The target is an XRE family transcriptional regulator from an Elusimicrobiota bacterium: MDTLAGQVGKNIRRYRMARRLSQEQLSERVDIHYTFLGHIERGNRLPSLNTLCRLAQALRVPISAFLKGISQTVPHLDP

The starting binder is a nanobody: EVQLVESGGGLVQAGGSLRLSCVASGIISDSWIMAWYRQPPGNERDWVATIIVDKLYYADSVKGRFTVSRDNAKNTLYLQMNSLEPEDTATYYCWDVINRIWGQGTLVTVSS

The predicted pose of the binder on its target:
């Protein structure tokens, strides 16, 4: 959970749960497979900007909400 | 496949400036996290800077001297390097964090 992808995924999951949406429900709204959303939330994948924007719109938050706390993880962006 | 090509490296005297470019073959705006790394001769690759959308992050050793910018219309990421020191001598790489693609690198040599 100390990676950039982990922090982004944790933020997305928090807002999804606040809206009381399942991964299946949110992924359907943003036209991605629910397993891919699961990978994003667990920090295994980073979404494209387009996907990130669609998630923000569906969850009614600005993109910046998904970036909360990432400044502590930036030095850990290892390839 | 997406490719990244760095350019703008060269020989410069200490105190000088260079601007590096990283041109992407794909749509760079989808790559909303990009970074610059450098590899000094005989050493490991070190983090230099990261851009996340429009937020900029820098290693302590380059803060105040280096600036990252992006031109989405030209699919180009830039690294403006000012007040160069011999310790900045390295091969500089751009890194697409989203697609996990490295550029080929451009050599910067700073002479005293």
């Amino acid at each position: 959970m100390d990676t950039l992808a982990g922090q982004v995924g944790k933020n997305i999951r928090r807002y999804r749960m606040a809206r009381r949406l399942s991964q299946e429900q949110l992924s359907e709204r943003v036209d991605i497979h629910y397993t891919f959303l699961g990978h994003i939330e667990r920090g295994n994948r980073l979404p494209s900007l387009n996907t990130l924007c669609r998630l923000a719109q569906a969850l009614r938050v600005p993109i910046s909400a998904f970036l909360k706390g990432i400044s502590q993880t930036v030095p850990h962006l290892d390839p | 496949e997406v490719q990244l090509v760095e350019s703008g490296g060269g020989l410069v005297q200490a105190g000088g400036s260079l601007r590096l470019s990283c041109v992407a073959s794909g749509i760079i705006s989808d790559s909303w996290i990009m970074a610059w790394y450098r590899q000094p001769p005989g050493n490991e690759r070190d983090w230099v800077a990261t851009i996340i959308v429009d937020k900029l992050y820098y290693a302590d050793s380059v803060k105040g001297r280096f600036t990252v910018s992006r031109d989405n219309a030209k699919n180009t990421l830039y690294l403006q390097m000012n007040s160069l020191e011999p310790e900045d001598t390295a091969t500089y790489y751009c890194w697409d964090v989203i697609n996990r693609i490295w550029g080929q690198g451009t050599l910067v040599t700073v002479s005293s």

The site combines helical target residues, including Leu4, Leu49, Leu52, Leu67, Ile70 and Val74, with loops around Leu46 and Pro79. Numbering is sequential along each chain, not by an antibody scheme. All structures and binding effects here are computed rather than measured. Each candidate changes the working design, the best binder so far.

Is weaker binding expected from Asp30Gln + Trp32Met? In CDR1, Asp30 only grazes the target, while Trp32 rests against target Leu46, Leu49, Leu52 and Leu67 and hydrogen-bonds to the Pro47 backbone.

Result: Yes, weaker binding is predicted, and no reliable pose emerges. Methionine lacks tryptophan's broad ring and its NH donor, a plausible cause, though the two changes are not separated.

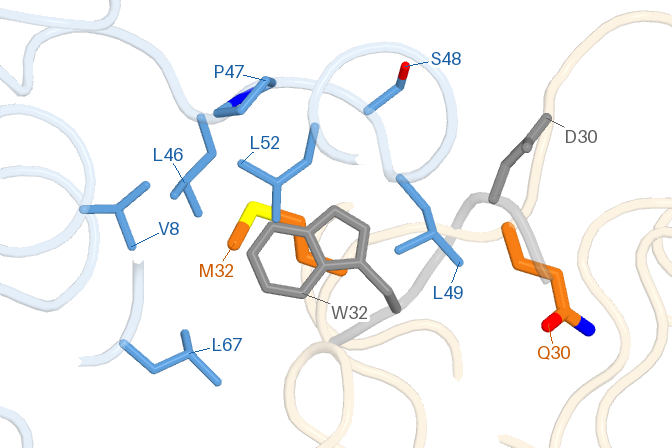
Trp32Met and Asp30Gln near target Pro47 and Leu49, with old side chains gray, new ones orange and target residues blue. These views use one predicted model apiece and draw its polar contacts as dashes; some don't hold up in repeat predictions, and the text doesn't count them.

Is the target predicted to be bound less tightly after Ser29Leu + Asp30Thr + Arg100Pro? Ser29 and Asp30 brush target Leu49, and Arg100 in CDR3 brushes target Asn44.

Result: Yes, less tightly, by prediction. The pose is uncertain and such light contacts explain little, though proline may distort CDR3.

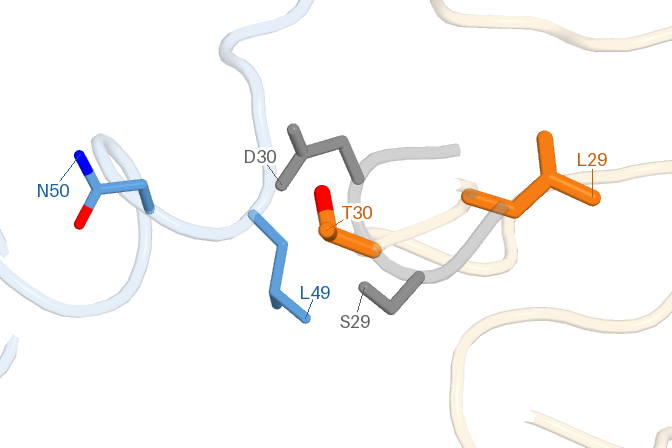
Asp30Thr and Ser29Leu, laid onto the earlier pose, near target Leu49 and Asn50.

How is Lys55Arg + Val97Gly predicted to bind compared with the working design? Lys55 in CDR2 has no lasting contact, and Val97 in CDR3 skims target Leu46 and Leu77.

Result: It is predicted to bind more tightly, and both changes are kept. Arg55 lies against target Leu67 and hydrogen-bonds to its backbone, probably helped by arginine's reach and multiple donors. Gly97 makes no steady contact but may let CDR3 resettle: binder Arg100 gains a hydrogen bond to the target Asp78 backbone, while binder Tyr37 loses one to Leu77.

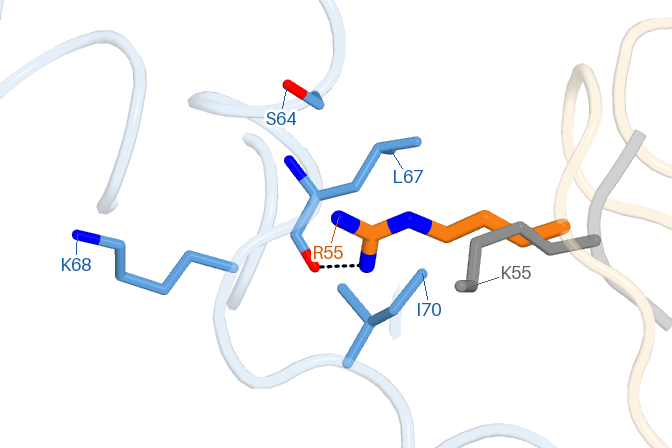
Lys55Arg beside target Ser64, Leu67 and Lys68.

Would one expect Ile52Leu + Arg55Ser + Arg100Ser to bind less well? Ile52 in CDR2 nestles against target Leu4, Leu67 and Ile70, and the arginines bond to the backbone at target Leu67 and Asp78.

Result: Yes, weaker binding is expected, with no dependable pose. Serine is probably too short to replace either arginine's hydrogen bond.

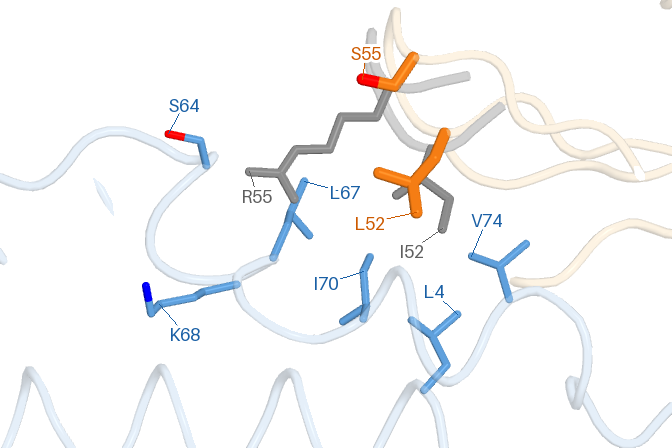
Ile52Leu and Arg55Ser near target Leu4, Leu67 and Ile70.

Will modelled binding loosen after Ser29Asp + Ile52Trp + Arg100Tyr? Ser29 grazes target Leu49, Ile52 meets the hydrophobic patch around target Leu4, and Arg100 bonds to target Asp78.

Result: Yes, predicted binding is far looser. The model cannot place the binder with confidence, but tryptophan may be too bulky for the space isoleucine fills.

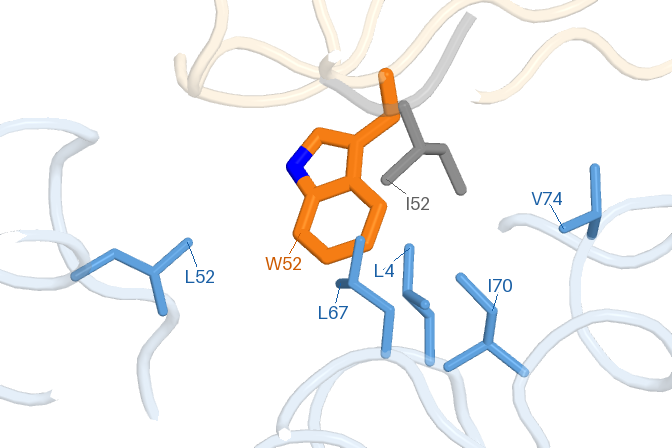
Ile52Trp, laid onto the earlier pose, among target Leu4, Leu67 and Ile70.

How does Ile52Met + Arg55Leu + Arg100Leu compare with the working design? Ile52 and Arg55 both touch target Leu67, and each arginine bonds to the target backbone.

Result: It is predicted to bind far more weakly, and its placement is unresolved. Leucine side chains cannot donate hydrogen bonds, so both arginine links are presumably lost.

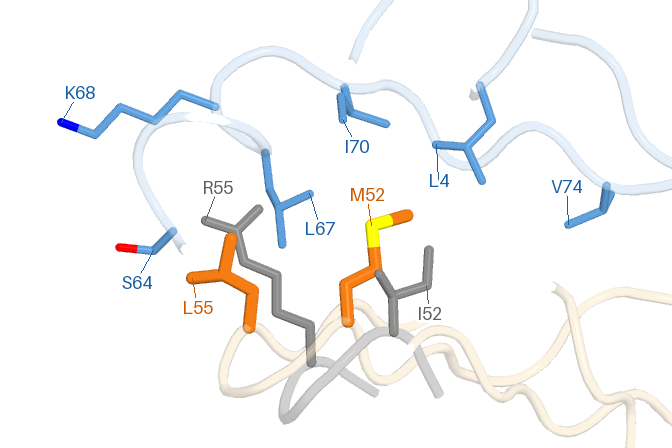
Ile52Met and Arg55Leu near target Leu4, Leu67 and Ile70.

Is poorer binding expected from Ile52Phe + Arg55Lys? Ile52 touches target Leu4, Leu67 and Ile70, while Arg55 holds the Leu67 backbone.

Result: Yes, weaker binding is predicted. Phe52 keeps target Leu4 and Ile70, but neither new residue holds Leu67, and binder Arg100 loses its bond to Asp78. Positive charge alone seems insufficient at position 55.

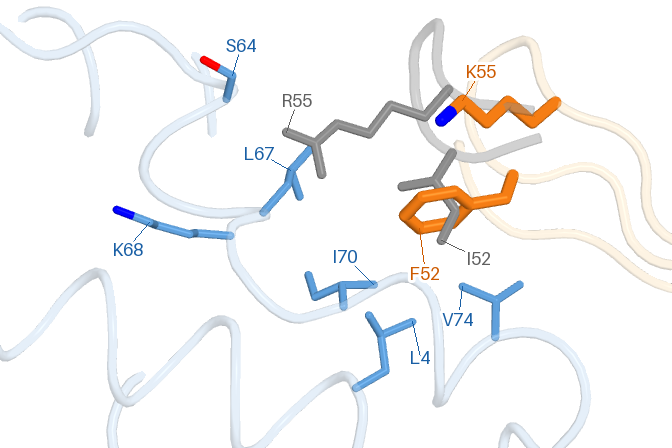
Ile52Phe and Arg55Lys beside target Leu4, Leu67 and Ile70.

Is the target predicted to be held less tightly after Ser29Trp + Arg100Asp? Ser29 scarcely reaches target Leu49, and Arg100 bonds to the target Asp78 backbone.

Result: Yes, far less tightly in the model, which finds no trustworthy pose. Aspartate cannot donate that bond and may be repelled by target Asp78, though the bulky Trp29 could also contribute.

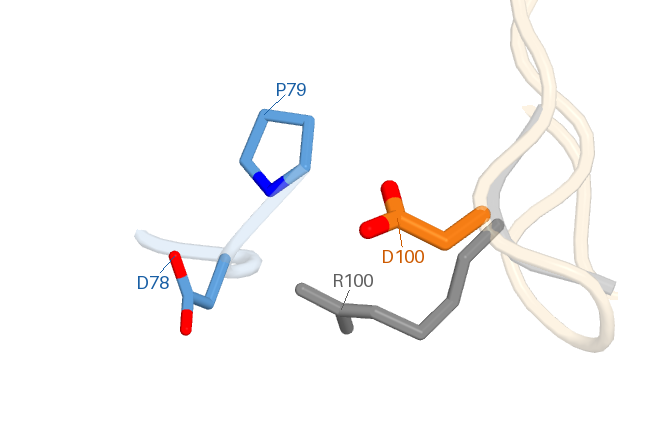
Arg100Asp, laid onto the earlier pose, beside target Asp78 and Pro79.

How does predicted binding compare after Trp32Phe + Arg55Met? Trp32 sits among target Leu46, Leu49 and Leu52 and bonds to the Pro47 backbone, as Arg55 does to that of Leu67.

Result: Computed binding is far weaker, and the pose is uncertain. Both replacements offer hydrophobic surface but no side-chain donor, suggesting that packing alone is not enough.

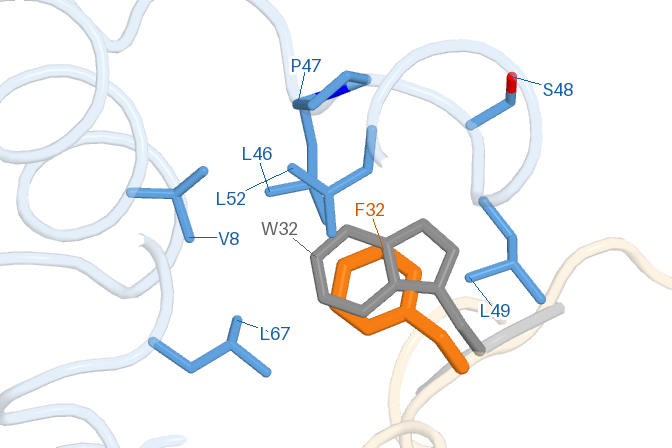
Trp32Phe among target Leu46, Pro47, Leu49 and Leu52.

Would one expect Ile28Ser + Ile33Leu + Ile98Val to bind less well? In CDR1, Ile28 has no steady partner and Ile33 touches target Leu4. In CDR3, Ile98 leans on target Leu46.

Result: No, one would expect better binding, and all three changes are carried forward. Ser28 stays free, Leu33 keeps target Leu4, and Val98 only skims target Leu46, Pro47 and Ser48. These contacts do not explain the gain.

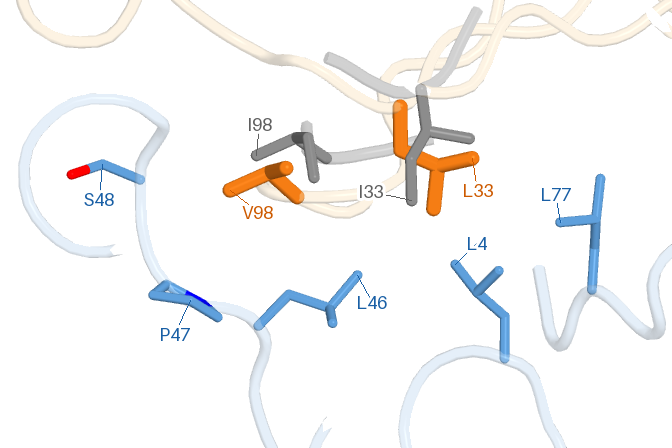
Ile33Leu and Ile98Val near target Leu4, Leu46 and Pro47.

Will computed binding weaken after Asp30Phe + Trp32Val + Gly97Met? Asp30 now rests on target Leu49, Trp32 spans target Leu4, Leu46, Leu49 and Leu52, and Gly97 grazes Leu46.

Result: Yes, it is predicted to weaken greatly, leaving no reliable pose. Valine is probably too small to cover those leucines, and its side chain cannot bond to target Pro47.

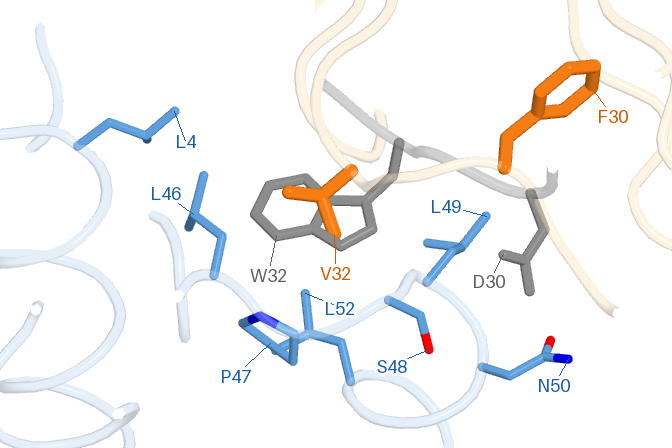
Trp32Val and Asp30Phe near target Leu46, Pro47 and Leu49.

How does Leu33Ile + Arg55Lys, restoring two starting residues, compare with the working design? Leu33 touches target Leu4, and Arg55 holds target Leu67.

Result: It binds more weakly in the prediction. Ile33 adds contact with target Leu46, but Lys55 lets go of Leu67, which again points to the value of arginine there.

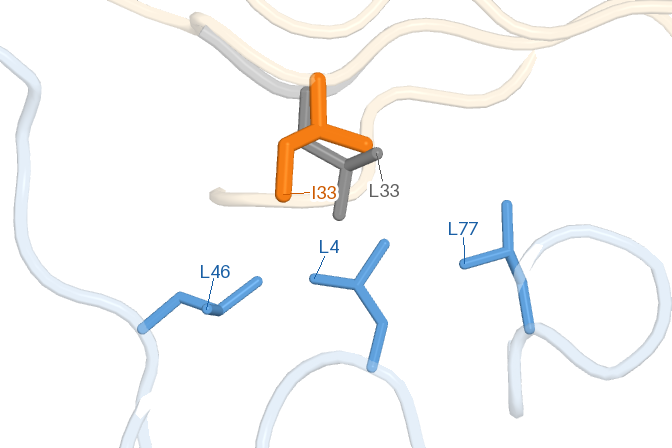
Leu33Ile near target Leu4, Leu46 and Leu77.

Is weaker binding expected from Trp32Phe + Leu33Ile + Arg55Thr? Trp32 and Arg55 bond to the backbone at target Pro47 and Leu67, and Leu33 meets target Leu4.

Result: Yes, much weaker binding is predicted. Phe32 still lies against target Leu46, Leu49 and Leu52, and Ile33 against Leu4, but the Pro47 bond is gone and Thr55 has no lasting contact. Losing both bonds likely outweighs a new backbone link between binder Asp30 and target Leu49.

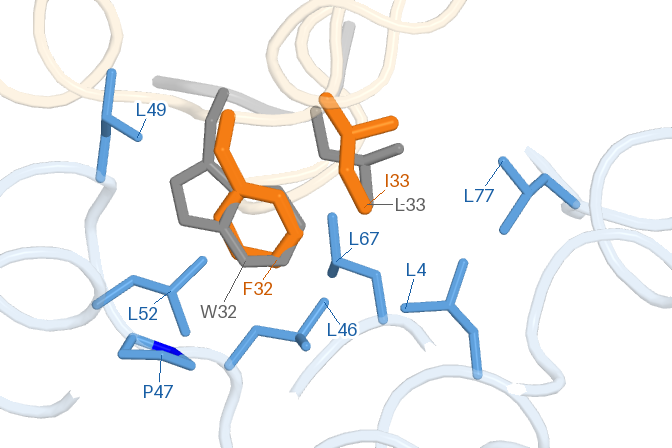
Trp32Phe and Leu33Ile among target Leu4, Leu46, Pro47 and Leu49.

Is the target predicted to be bound less tightly after Val53Pro + Arg55Ser + Val98Thr? Val53 and Arg55 in CDR2 both press on target Leu67, while Val98 brushes the target loop around Pro47.

Result: Yes, far less tightly, by prediction, with no settled pose. Proline may bend CDR2 away from target Leu67, which serine probably cannot reach.

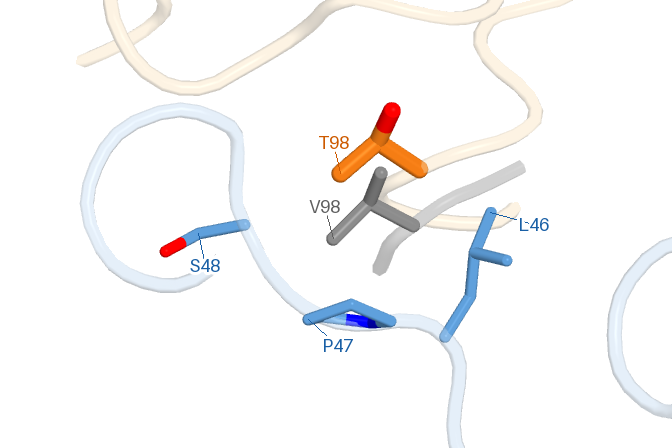
Val98Thr beside target Leu46, Pro47 and Ser48.

How is Asp30Lys + Val53Ile + Tyr57Phe expected to bind by comparison? Asp30 touches target Leu49, Val53 touches target Leu67, and Tyr57 in CDR2 lies along target Gln72, Thr73 and Pro75.

Result: It is predicted to bind more tightly and becomes the working design. Phe57 settles on target Ser71 and Val74, Ile53 lightly reaches target Leu52, Ile63 and Leu67, and Lys30 grazes Leu49. A more hydrophobic CDR2 may suit this surface, but no single change can be credited.

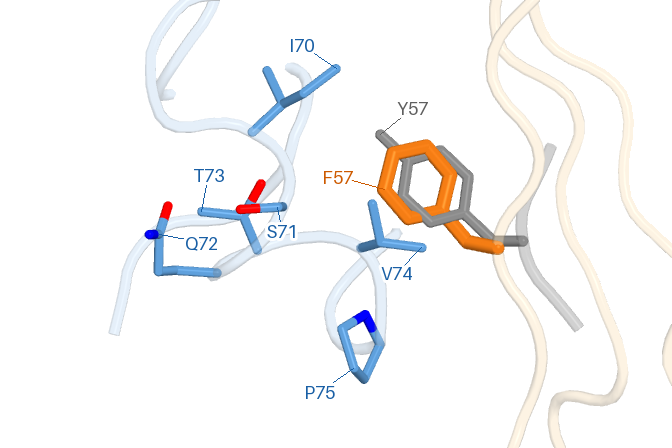
Tyr57Phe along target Ser71, Gln72, Val74 and Pro75.

Would one expect poorer binding from Ile52Tyr + Arg55Ser + Gly97Ser? Ile52 sits against target Leu4, Leu67 and Ile70, Arg55 bonds to Leu67, and Gly97 skims target Leu46.

Result: Yes, far poorer binding is expected, and the pose is unclear. A large ring with a polar hydroxyl may fit this hydrophobic patch badly, compounding the loss of Arg55.

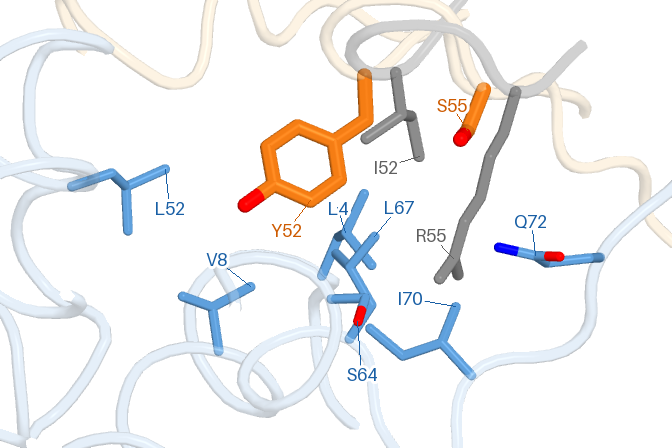
Ile52Tyr and Arg55Ser near target Leu4, Leu67 and Ile70.

Will predicted binding loosen after Asp54Thr + Phe57Tyr + Gly97Ala? Asp54 in CDR2 has no steady partner, Phe57 covers target Ser71 and Val74, and Gly97 grazes target Leu46.

Result: Yes, modelled binding is looser. Thr54 stays free, Tyr57 trades target Val74 for Pro75, and Ala97 brushes target Leu46 and Leu77. Binder Arg100 leaves target Asp78 and Pro79 and nears the like-charged target Arg45, perhaps because even a methyl group at 97 shifts CDR3.

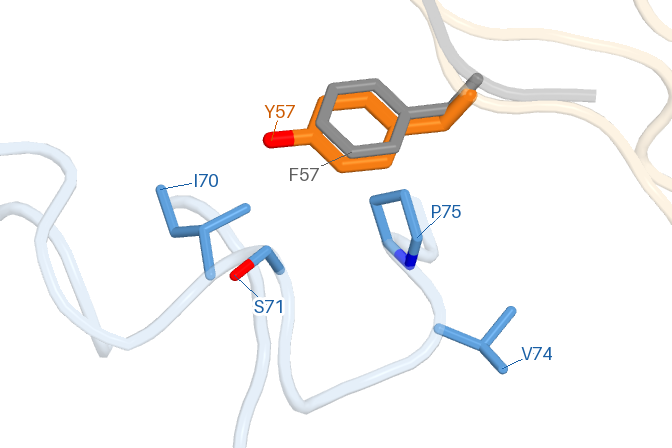
Phe57Tyr beside target Ser71, Val74 and Pro75.

How does Trp32Gln + Trp95Ile + Val98Thr compare? Trp32 covers target Leu46, Leu49 and Leu52, Trp95 in CDR3 rests on target Leu77 and Pro79, and Val98 skims the target's Pro47 loop.

Result: It is predicted to bind far more weakly, without a dependable pose. Removing two large rings probably strips packing from two parts of the site.

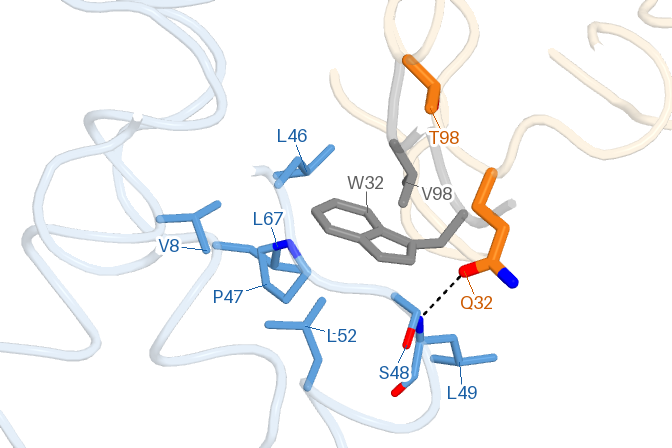
Trp32Gln and Val98Thr near target Leu46, Pro47 and Leu49.

Is weaker binding expected from Arg55Leu + Gly97Lys? Arg55 bonds to the target Leu67 backbone, and Gly97 just reaches target Leu46.

Result: Yes, far weaker binding is predicted, although Lys97 contacts target Leu46 and Leu77, forms a salt bridge with Asp2 and bonds to the Asp78 backbone. Leu55 only grazes target Leu67 and Ile70, and binder Arg100 again loses Asp78 and Pro79 and approaches target Arg45. The new contacts apparently cannot repay what both arginines provided.

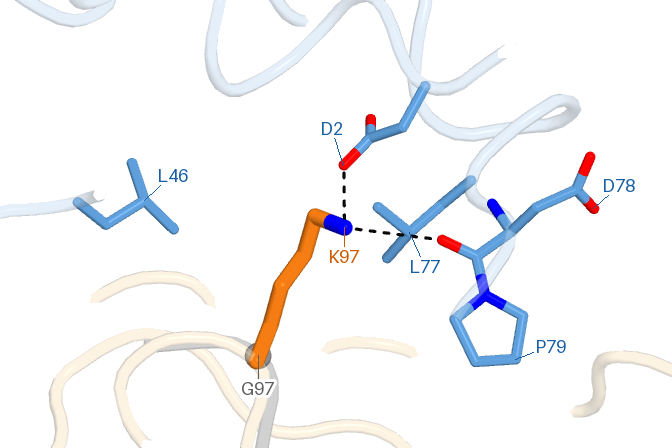
Gly97Lys among target Asp2, Leu46, Leu77 and Asp78.

The best design overall, predicted to bind far better than the start, carries Ile28Ser + Asp30Lys + Ile33Leu + Val53Ile + Lys55Arg + Tyr57Phe + Val97Gly + Ile98Val: EVQLVESGGGLVQAGGSLRLSCVASGISSKSWLMAWYRQPPGNERDWVATIIIDRLFYADSVKGRFTVSRDNAKNTLYLQMNSLEPEDTATYYCWDGVNRIWGQGTLVTVSS

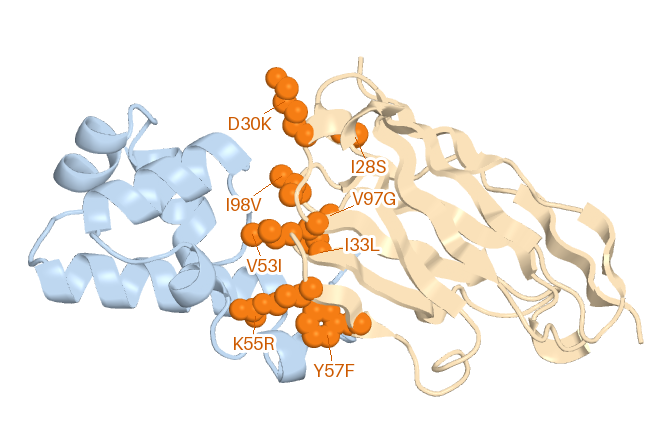
The final complex, target pale blue and binder pale orange, with side chains that differ from the start as orange spheres.

What does this target want from a binder? The predictions favor hydrophobic packing secured by hydrogen bonds to the target backbone. Binder Trp32 covers target Leu46, Leu49 and Leu52 while bonding to Pro47, and binder Arg55 and Arg100 supply long donors for target Leu67 and Asp78. Medium aliphatic side chains, Leu33 and Ile52, suit the patch around target Leu4. Aromatic rings cover the far end of the site: binder Phe57 and framework Trp47 on target Val74, and binder Trp95 with framework Tyr37 and Trp102 on target Pro79.

The predictions disfavor replacing Trp32 or either arginine, even with phenylalanine at 32 or lysine at 55. They also disfavor exchanging Ile52 or adding a side chain to Gly97. Because every candidate combines changes, these preferences are inferences from recurring patterns.